# Interface mutations in a nanobody directed at a Leptospiraceae lipoprotein

The target was a membrane lipoprotein lipid attachment site-containing protein from a Leptospiraceae bacterium, possibly represented here by a single domain. The structures and binding effects described below were all computed; none was measured, and whether any of these designs binds in reality is unknown.

Target sequence: MKKILIALVALTLFAACGQSKKVTVVNNSGVDFTAIYASLPTSDEWGTARSGAVANNASEEISLYDFVEGQCSWDIGGETADGNYYSQREVNICEETTVTLVPGDLD

The binder was a nanobody, a single antibody domain that contacts its target mainly through three loops, CDR1 to CDR3. Residues of both chains are numbered sequentially, not by an antibody scheme.

Starting nanobody sequence: QVQLVESGGGLVRTGGSLRLSCAASGSNLSGVNMKWYRQAPGLQREWIATINHLGITYYASSVEGRFTGSRENEETVYLYLNNLEPEDTAVYYCEVQYRKSGLRYWGQGTQVTVSS

The predicted pose of the binder on its target:
């Protein structure tokens, strides 16, 4: 009984390890992105790119390997060649698996 | 905060070349984008180049193939202007942009004049 419960707990822990949060970012901004970024609202920096180029009207699935369970509020941004950013801030990515960036999202 | 000084402008004949320099000083210049703009008399300021925080360069179509940007370090960038034409006559500005906050700092500009 107890030994079987320990094995079941170990199996569930293995299933939870290595999971990343996936978010689909849709570029409907009207311009090409050179990269997509994601960072916590408390950060003043975008960090490292989460994608390569994403053309206008294309999408990219990004994997947040630094996601921590319960940290659902994220800033999502697309960078353009002229160094502008289209972003949505404080997105609840635990409930929203798709973020669509539009012309009005220009910073 | 951040101060920027552009230099290297001047008078040059059509087909000539110039190297512009931008030196930034201030706190925390790691991770910024450095950008070049120009403004001809009576026109709006035009983006022409970005040298991003990784040193990767992007150009407006109007200058691609003729202008080359480079980044010496976090504080200094260059813009090489080649095959200059009279329509390239403008004040050239450097900008430091903090990528996430969107704070932007501009220099005073350097005049480029291309004679026919």
């Amino acid at each position: 009984m107890k030994k079987i419960l320990i094995a079941l707990v170990a199996l569930t822990l293995f299933a939870a390890c290595g999971q990343s949060k996936k978010v689909t970012v849709v570029n409907n901004s009207g311009v090409d992105f050179t990269a997509i970024y994601a960072s916590l609202p408390t950060s003043d920096e975008w960090g490292t790119a989460r994608s390569g180029a994403v053309a206008n009207n294309a999408s990219e699935e990004i994997s947040l390997y630094d996601f921590v369970e319960g940290q659902c509020s994220w800033d999502i941004g697309g960078e353009t060649a002229d160094g502008n950013y289209y972003s949505q801030r404080e997105v609840n990515i635990c409930e929203e698996t798709t973020v669509t960036l539009v012309p009005g999202d220009l910073d | 905060q951040v101060q920027l000084v552009e230099s290297g402008g001047g008078l040059v004949r059509t087909g000539g070349s110039l190297r512009l320099s931008c030196a930034a000083s201030g706190s925390n210049l790691s991770g910024v984008n450095m950008k070049w703009y120009r403004q001809a008399p009576g026109l709006q300021r035009e983006w022409i180049a970005t040298i991003n925080h990784l040193g990767i360069t992007y150009y407006a179509s109007s200058v691609e193939g003729r202008f080359t940007g480079s980044r010496e370090n976090e504080e200094t960038v260059y813009l090489y202007l080649n095959n200059l034409e009279p329509e390239d006559t403008a004040v050239y500005y450097c900008e430091v942009q903090y990528r996430k906050s969107g704070l932007r700092y501009w220099g005073q500009g350097t005049q480029v004049t291309v004679s026919s």

In the starting model, the nanobody sat on a surface built from strands and loops of the target. CDR3 made the densest contacts. Binder Lys100 formed a salt bridge with target Asp75, hydrogen bonded to Ser39 and to the backbone of Leu40 and Ser43, and packed against Asp44, Glu45, Trp46 and Asp75, although target Arg89, of like charge, lay close by. Binder Arg99 lay among Tyr37, Trp46 and Tyr85, and Gln97 reached the backbone of Gly83. From CDR1, Asn33 hydrogen bonded to Glu79 and Lys35 to the backbone of Asp82. From CDR2, Thr50 bonded to the backbone of Ala81, while Tyr58 packed on Thr34 and Ala81. Framework Trp47 covered Ala81 and Asp82.

Each variant below was built on the reference, meaning the best design up to that point, and became the new reference only if it was predicted to bind better.

## 1. Position 35

The first mutation placed proline in place of Lys35 in CDR1. Predicted target engagement was improved relative to the reference, so Pro35 was carried forward. Lys35 had hydrogen bonded to the backbone of target Asp82, whereas proline only grazed that residue. Elsewhere, binder His53 gained hydrogen bonds to Tyr37 and Glu79, and Gln97 packed on Gly83, while Arg99 lost its bond to Tyr37. The gains around His53 may have outweighed the lost lysine contact.

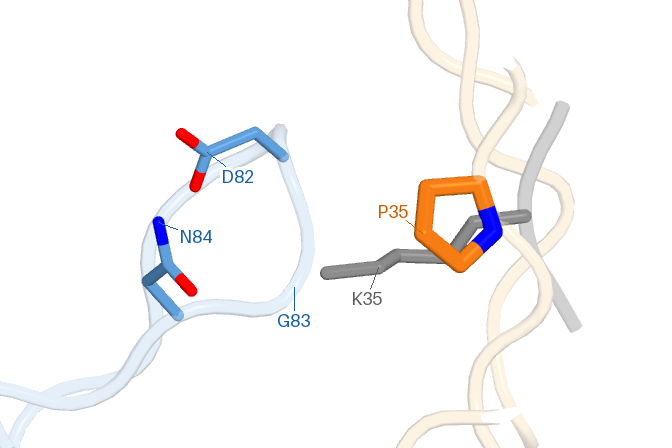
Close-up of proline (orange) in place of Lys35 (gray) in the binder, with target residues Asp82, Gly83 and Asn84 in blue. Each close-up shows one of several predicted models, with close polar atoms joined by dashes; the text counts only contacts that most of the models share.

## 2. Positions 100 and 104

This variant carried arginine in place of Lys100 and isoleucine in place of Arg104, both in CDR3. The pair was predicted to make the nanobody bind the target much worse, and the reference stood. Lys100 had held the salt bridge with Asp75 and the surrounding hydrogen bonds; Arg104 had hydrogen bonded to target Asn84. The model of the variant gave no reliable placement on the target. Isoleucine cannot hydrogen bond through its side chain, which may have contributed, but the two effects cannot be separated.

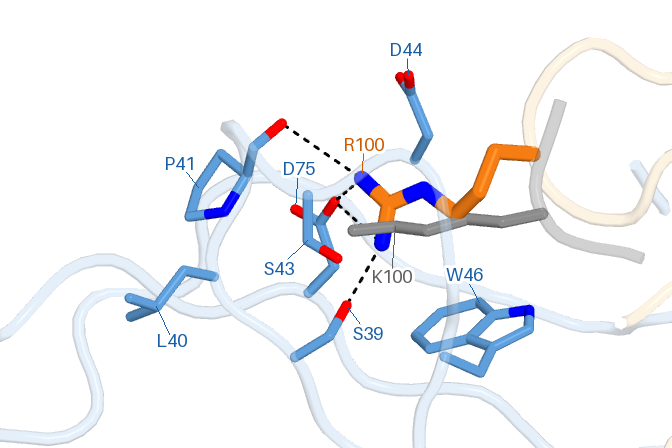
Close-up of arginine in place of Lys100, with target residues Ser39, Leu40, Pro41, Ser43, Asp44, Trp46 and Asp75.

## 3. Positions 50, 58 and 99

Three mutations were combined: arginine in place of Thr50, aspartate in place of Tyr58 and tyrosine in place of Arg99. Versus the reference, this variant was predicted to bind far worse, and it was not kept. Thr50 had touched Asp82, Tyr58 had packed on Thr34 and Ala81, and Arg99 had formed a salt bridge with Glu79 alongside contacts to Trp46, Gly47 and Tyr85. No dependable binding pose emerged. Losing the positive charge opposite Glu79 is a plausible contributor, though any of the three changes could have mattered.

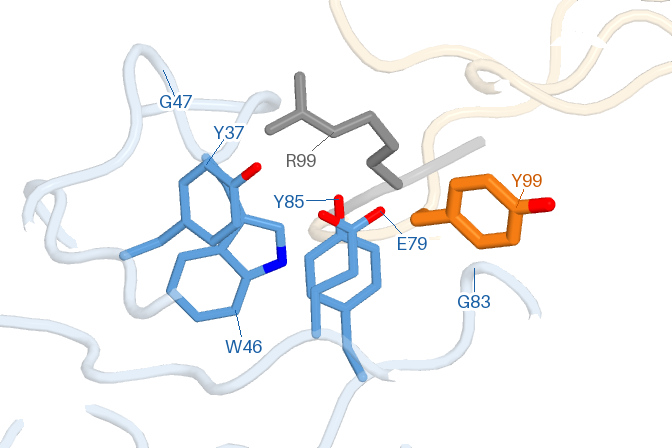
Close-up of tyrosine in place of Arg99, with target residues Tyr37, Trp46, Gly47, Glu79, Gly83 and Tyr85.

## 4. Positions 35 and 58

Leucine was placed at two positions, in place of Pro35 and in place of Tyr58. The predicted outcome was a strongly destabilized complex with the target, leaving the reference as it was. Pro35 had made only slight contact with Asp82, while Tyr58 had packed on Thr34 and Ala81. The variant could not be positioned with confidence. Leucine is hydrophobic but lacks the aromatic ring of tyrosine, so the change at 58 may have weakened that packing; the variant does not isolate it.

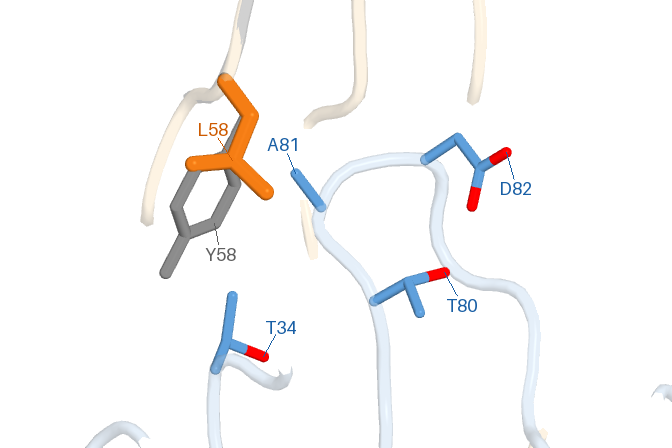
Close-up of leucine in place of Tyr58, laid onto the pose of the earlier design, with target residues Thr34, Thr80, Ala81 and Asp82.

## 5. Positions 28 and 35

Here aspartate stood in place of Asn28 and lysine in place of Pro35, both in CDR1. With these mutations, the nanobody ended up binding worse by prediction, and the reference was retained. Asn28 had made no steady contact with the target; Asp28 lay near Glu45, where two negative charges would be expected to repel. Lys35 recovered the hydrogen bond to the backbone of Asp82, but the His53 bonds to Tyr37 and Glu79 disappeared, as did the packing of Gln97 on Gly83.

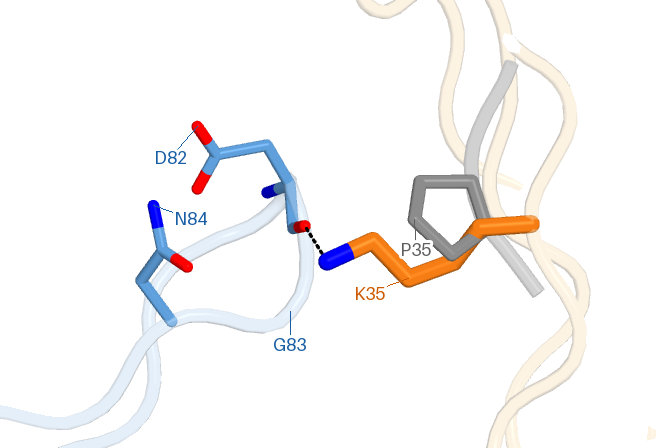
Close-up of lysine in place of Pro35, with target residues Asp82, Gly83 and Asn84.

## 6. Positions 33, 35 and 53

This variant combined histidine in place of Asn33, lysine in place of Pro35 and phenylalanine in place of His53. The nanobody carrying all three should bind the target far less avidly than the reference, according to the prediction, so none was adopted. His33 hydrogen bonded to Glu79 and Tyr85, and Lys35 bonded to the backbone of Asp82. Phe53, however, made only glancing contact with Tyr37, where His53 had hydrogen bonded to both Tyr37 and Glu79. Phenylalanine cannot replace those polar contacts, which may explain part of the loss.

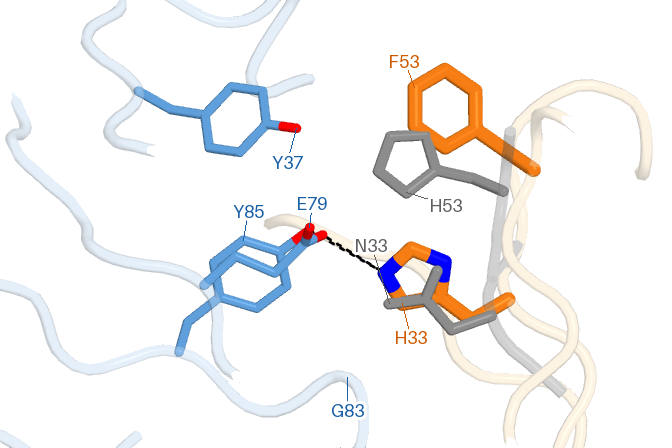
Close-up of histidine in place of Asn33 and phenylalanine in place of His53, with target residues Tyr37, Glu79, Gly83 and Tyr85.

## 7. Position 104

A single mutation put serine in place of Arg104 in CDR3. Predicted target engagement was greatly reduced relative to the reference, which stayed in place. Arg104 had hydrogen bonded to target Asn84, and with serine the model no longer held a credible pose. Serine is polar but much shorter and uncharged, so it may be unable to span the same distance. Because nothing else was changed, the predicted loss belongs to this position.

## 8. Position 52

Arginine was introduced in place of Asn52 in CDR2. This mutation was predicted to make the nanobody bind the target much worse, and Asn52 was kept. Asn52 had only brushed against Glu79. Arg52 formed a salt bridge with Glu79 and a hydrogen bond to Thr34, and Arg99 regained its bond to Tyr37. In exchange, His53 lost its hydrogen bonds to Tyr37 and Glu79. The new contacts look favorable individually, and the contact pattern does not explain so large a predicted loss.

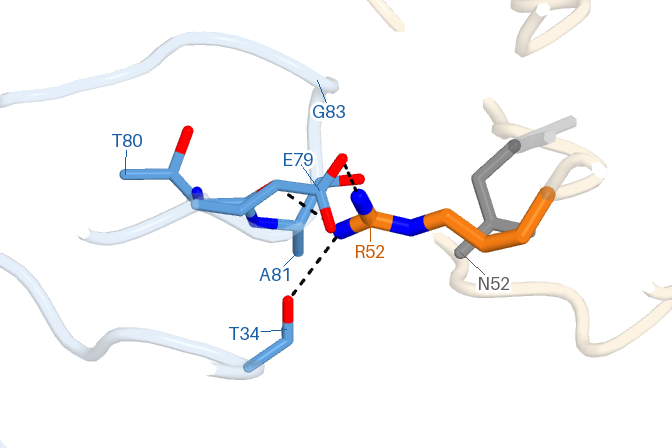
Close-up of arginine in place of Asn52, with target residues Thr34, Glu79, Thr80, Ala81 and Gly83.

## 9. Positions 97 and 100

Two aromatic residues entered CDR3: tyrosine in place of Gln97 and tryptophan in place of Lys100. Versus the reference, the double variant was predicted to bind far worse and was set aside. Gln97 had packed on Gly83, and Lys100 had anchored the loop through Asp75, Ser39 and the backbone of Leu40 and Ser43. The model offered no convincing arrangement for the replacements. Tryptophan carries no positive charge to pair with Asp75, a likely contributor, although the part played by Tyr97 remains unresolved.

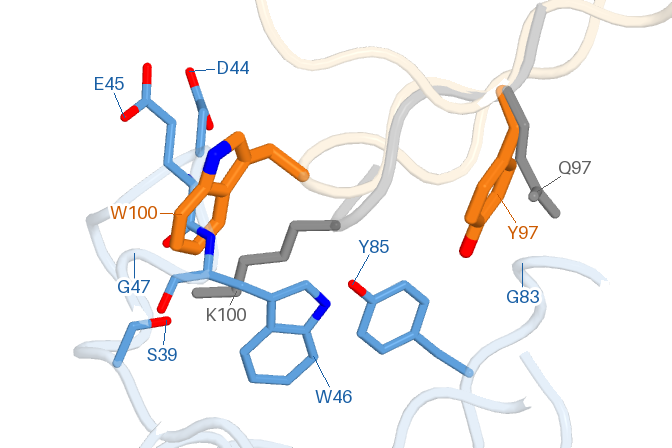
Close-up of tryptophan in place of Lys100 and tyrosine in place of Gln97, laid onto the pose of the earlier design, with target residues Ser39, Asp44, Glu45, Trp46, Gly47, Gly83 and Tyr85.

## 10. Positions 58 and 99

Phenylalanine was placed in place of Tyr58 and glycine in place of Arg99. The predicted outcome was severe destabilization of the complex with the target, and the reference did not change. Tyr58 had packed on Thr34 and Ala81; Arg99 had bridged to Glu79, bonded to Tyr85 and the backbone of Gly47, and packed on Trp46. The variant's placement was too uncertain to interpret. Glycine has no side chain to supply the arginine contacts, whereas phenylalanine differs from tyrosine only by a hydroxyl, but the data do not apportion the loss.

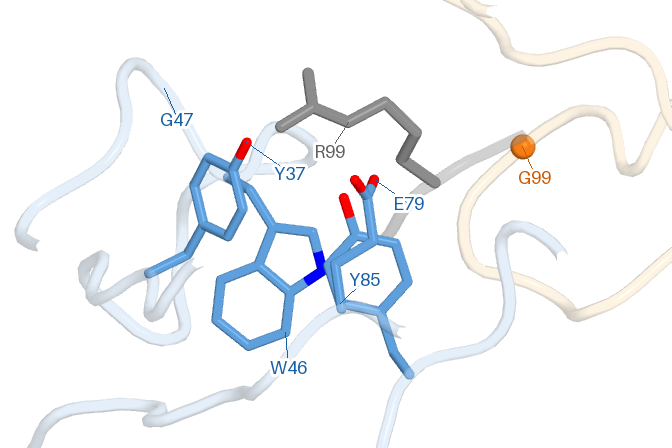
Close-up of glycine in place of Arg99, laid onto the pose of the earlier design, with target residues Tyr37, Trp46, Gly47, Glu79 and Tyr85.

## 11. Positions 52 and 53

Two neighbors in CDR2 were changed, with threonine in place of Asn52 and phenylalanine in place of His53. With this pair, the nanobody ended up binding far worse by prediction, and both original residues were kept. Asn52 had made marginal contact with Glu79, while His53 had hydrogen bonded to Tyr37 and Glu79. The model did not converge on a trustworthy interface. Phenylalanine's inability to form those side-chain hydrogen bonds may have contributed, but the threonine change could also have done so.

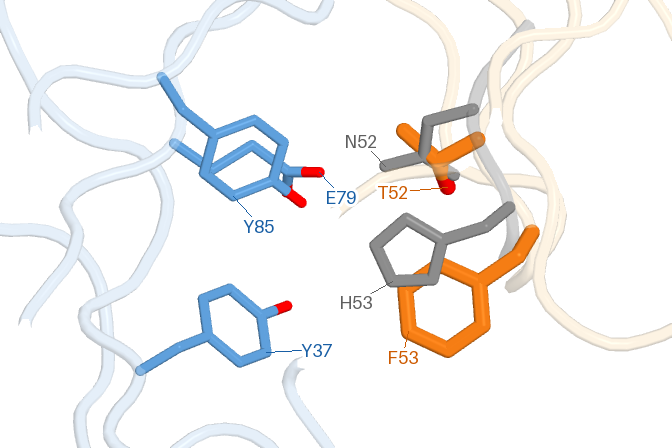
Close-up of phenylalanine in place of His53 and threonine in place of Asn52, with target residues Tyr37, Glu79 and Tyr85.

## 12. Positions 50 and 104

This variant carried asparagine in place of Thr50 and lysine in place of Arg104. The nanobody with both mutations should bind the target far more avidly than the reference, according to the prediction, and it became the new reference. Thr50 had hydrogen bonded to the backbone of Asp82; Asn50 bonded instead to the backbone of Ala81 and still packed on Asp82. Lys104 preserved both the positive charge and the hydrogen bond to Asn84. These modest contact changes do not account for the size of the predicted gain, nor show which mutation drove it.

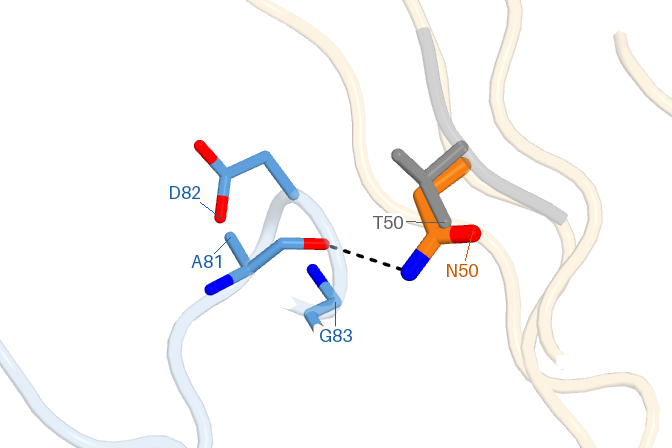
Close-up of asparagine in place of Thr50, with target residues Ala81, Asp82 and Gly83.

## 13. Positions 33, 50 and 53

Tyrosine in place of Asn33, threonine in place of Asn50 and phenylalanine in place of His53 were tested together. Predicted target engagement was greatly reduced relative to the reference, so all three were dropped. Asn33 had hydrogen bonded to Glu79 and the backbone of Gly83, Asn50 to the backbone of Ala81, and His53 to Tyr37. No firm pose was obtained. Tyrosine is much bulkier than asparagine and may not fit the same space, but the three effects are confounded.

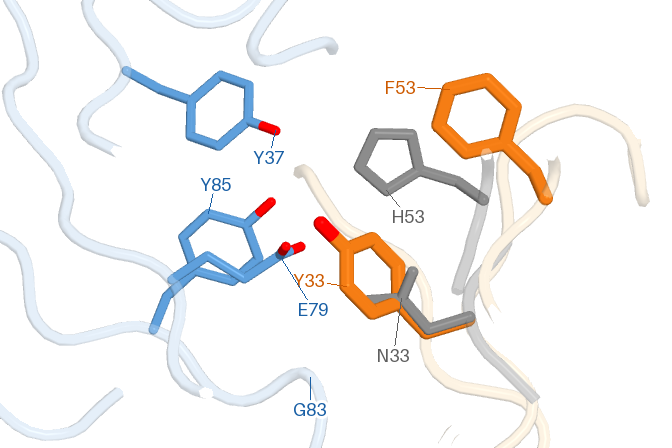
Close-up of phenylalanine in place of His53 and tyrosine in place of Asn33, laid onto the pose of the earlier design, with target residues Tyr37, Glu79, Gly83 and Tyr85.

## 14. Position 99

Proline was introduced in place of Arg99, with no other change. This mutation was predicted to make the nanobody bind the target much worse, and Arg99 remained in the reference. The arginine had formed a salt bridge with Glu79 and hydrogen bonds to Tyr85 and the backbone of Gly47. Pro99 packed on Tyr85 and hydrogen bonded to Trp46 through its own backbone, and His53 packed on Tyr37. Bonds from Asn33 to Glu79 and from Gln97 to the backbone of Asp82 were also lost. Removing a charged side chain facing Glu79 probably contributed.

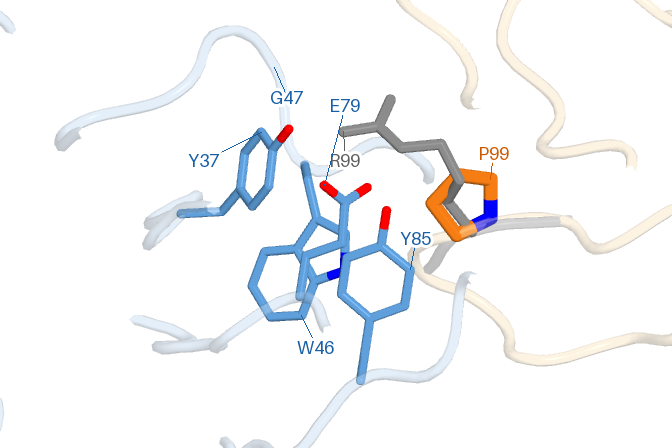
Close-up of proline in place of Arg99, with target residues Tyr37, Trp46, Gly47, Glu79 and Tyr85.

## 15. Positions 50 and 98

This variant had threonine in place of Asn50 and phenylalanine in place of Tyr98. Versus the reference, it was predicted to bind worse, and Asn50 and Tyr98 were kept. Thr50 made the same listed contacts as Asn50, a hydrogen bond to the backbone of Ala81 and packing on Asp82. Position 98 had no steady target contact before or after the change, and Asn33 gained packing on Gly83. The contacts therefore do not explain the predicted decline.

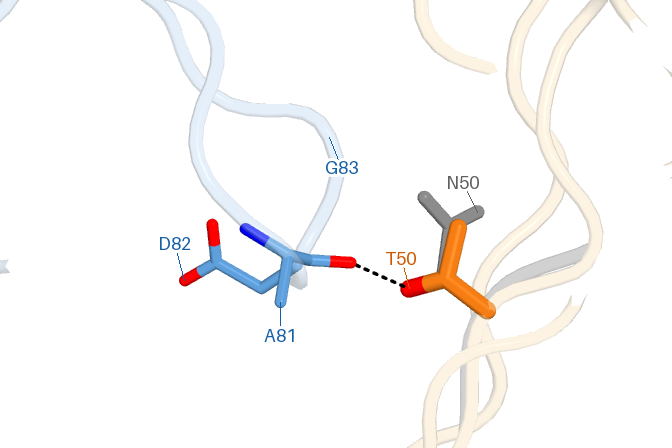
Close-up of threonine in place of Asn50, with target residues Ala81, Asp82 and Gly83.

## 16. Positions 52, 58 and 99

Leucine in place of Asn52, arginine in place of Tyr58 and tyrosine in place of Arg99 were combined. The predicted outcome was a heavily destabilized complex with the target, and the reference was unchanged. Asn52 had touched Glu79 lightly, Tyr58 had packed on Thr34 and Ala81, and Arg99 had paired with Glu79 and bonded to Tyr85. The resulting interface could not be modelled reliably. The variant gave up both the aromatic ring at 58 and the positive charge at 99; either loss, or both, may have mattered.

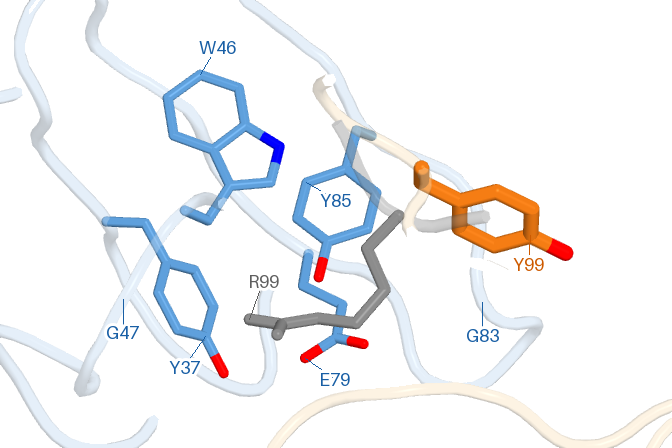
Close-up of tyrosine in place of Arg99, with target residues Tyr37, Trp46, Gly47, Glu79, Gly83 and Tyr85.

## 17. Positions 33 and 100

Threonine was placed in place of Asn33 and proline in place of Lys100. With these mutations, the nanobody ended up binding far worse by prediction, and neither was carried forward. Asn33 had hydrogen bonded to Glu79 and the backbone of Gly83. Lys100 had retained its salt bridge with Asp75 and its network around Ser39, Leu40 and Ser43. The variant yielded no secure pose. Proline has neither the length nor the charge to replace lysine there, a probable factor, though Thr33 may also have contributed.

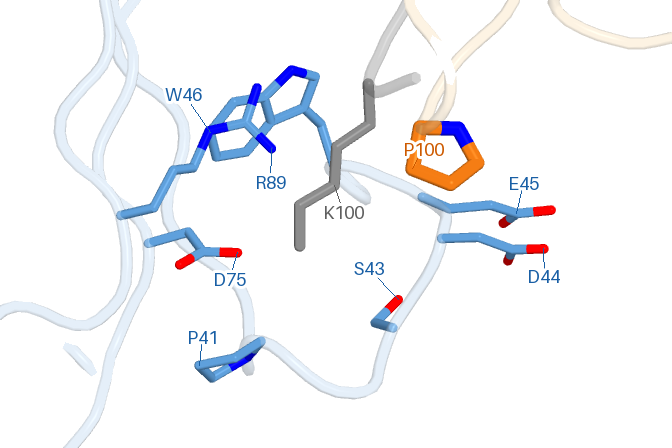
Close-up of proline in place of Lys100, laid onto the pose of the earlier design, with target residues Pro41, Ser43, Asp44, Glu45, Trp46, Asp75 and Arg89.

## 18. Positions 35, 53 and 99

Three mutations were combined: lysine in place of Pro35, phenylalanine in place of His53 and proline in place of Arg99. The nanobody carrying them should bind the target more avidly than the reference, according to the prediction, and it became the new reference. Lys35 hydrogen bonded to the backbone of Asp82. Phe53 packed on Tyr37 and Trp46, and Leu54 joined it on Tyr37. Asn52 now hydrogen bonded to Glu79, the residue Arg99 had paired with, while Pro99 packed on Tyr85. Aromatic packing by Phe53 may have compensated for the lost arginine contacts, but only the combination was tested.

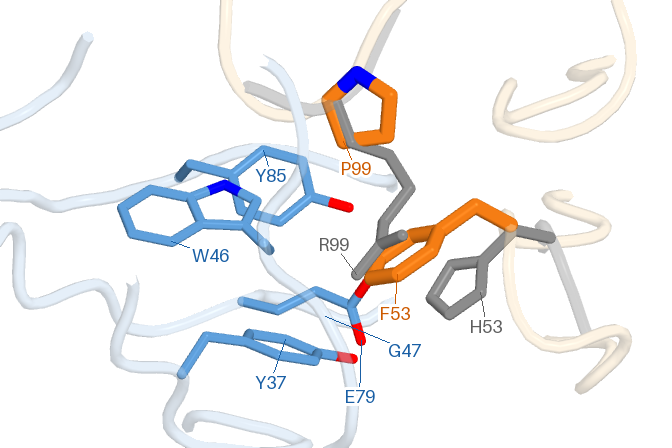
Close-up of proline in place of Arg99 and phenylalanine in place of His53, with target residues Tyr37, Trp46, Gly47, Glu79 and Tyr85.

## 19. Positions 33 and 99

Histidine was placed in place of Asn33 and arginine in place of Pro99. Predicted target engagement was greatly reduced relative to the reference, which was retained. His33 hydrogen bonded to Glu79 and Tyr85 and packed on Gly83. Arg99 again packed on Tyr37, Trp46 and Tyr85 and bonded to Tyr85 and the backbone of Gly47. Phe53, however, lost its packing on Tyr37 and Trp46, and Asn52 lost its bond to Glu79. The larger arginine may have competed with Phe53 for the same aromatic surface.

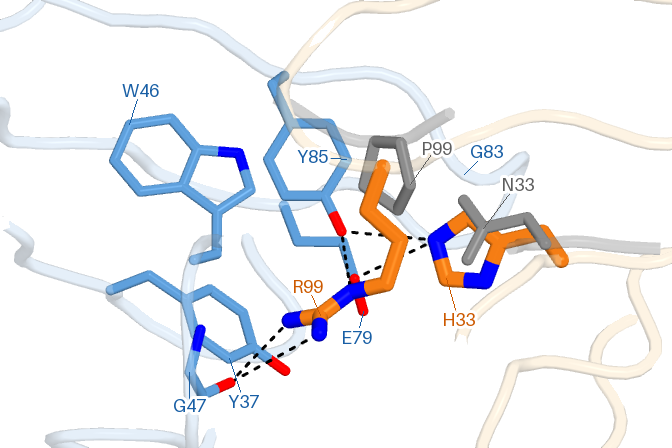
Close-up of arginine in place of Pro99 and histidine in place of Asn33, with target residues Tyr37, Trp46, Gly47, Glu79, Gly83 and Tyr85.

## The best design

The best design overall was the variant from section 18. It differed from the starting nanobody by Asn50, Phe53, Pro99 and Lys104; position 35 had returned to its original lysine. It was predicted to bind far better than the starting design, with a confidently modelled interface.

Final nanobody sequence: QVQLVESGGGLVRTGGSLRLSCAASGSNLSGVNMKWYRQAPGLQREWIANINFLGITYYASSVEGRFTGSRENEETVYLYLNNLEPEDTAVYYCEVQYPKSGLKYWGQGTQVTVSS

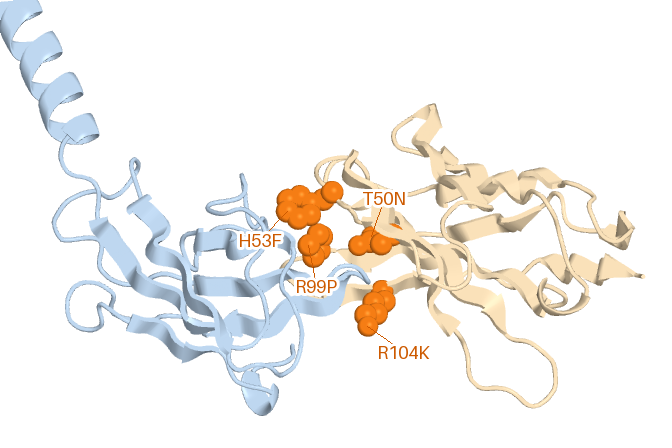
The whole final complex, with the target in pale blue, the binder in pale orange and the side chains that differ from the start shown as orange spheres.

## What this target wants from a binder

The predictions favor a lysine at binder position 100, where a long, positively charged side chain meets Asp75 and the polar groups around Ser39, Leu40 and Ser43. Arginine, tryptophan and proline there all accompanied large predicted losses, though always alongside another mutation. Position 104 favors a basic residue: serine alone was strongly unfavorable, whereas lysine belonged to a much improved pair. Its bond to Asn84 was not among the final model's contacts, so the reason is less certain.

Tyrosine at 58 is the safest choice beside Thr34 and Ala81. Aspartate, leucine, phenylalanine and arginine all appeared in much weaker variants, none of which tested the position alone. Asparagine is favored at 33, where histidine, tyrosine and threonine fared poorly in combinations, and at 52, where arginine alone was strongly unfavorable despite its new salt bridge. Asparagine is also favored at 50, facing Ala81 and Asp82, although its contacts do not show why it surpassed threonine.

Positions 53 and 99 are best considered together. Phenylalanine at 53 suited the aromatic surface of Tyr37 and Trp46 only in the variant that also had Pro99 and Lys35; three other combinations containing it were much worse. Proline at 99 was strongly unfavorable beside His53 and Pro35, yet formed part of the best design. Position 35 tolerated both proline and lysine, depending on its surroundings.

The predictions therefore advise against removing the positive charge at 100 or 104, giving up the tyrosine at 58, or adding negative charge near Glu45. They also caution against judging a mutation by its own new contacts alone, since several variants gained plausible bonds while losing others nearby.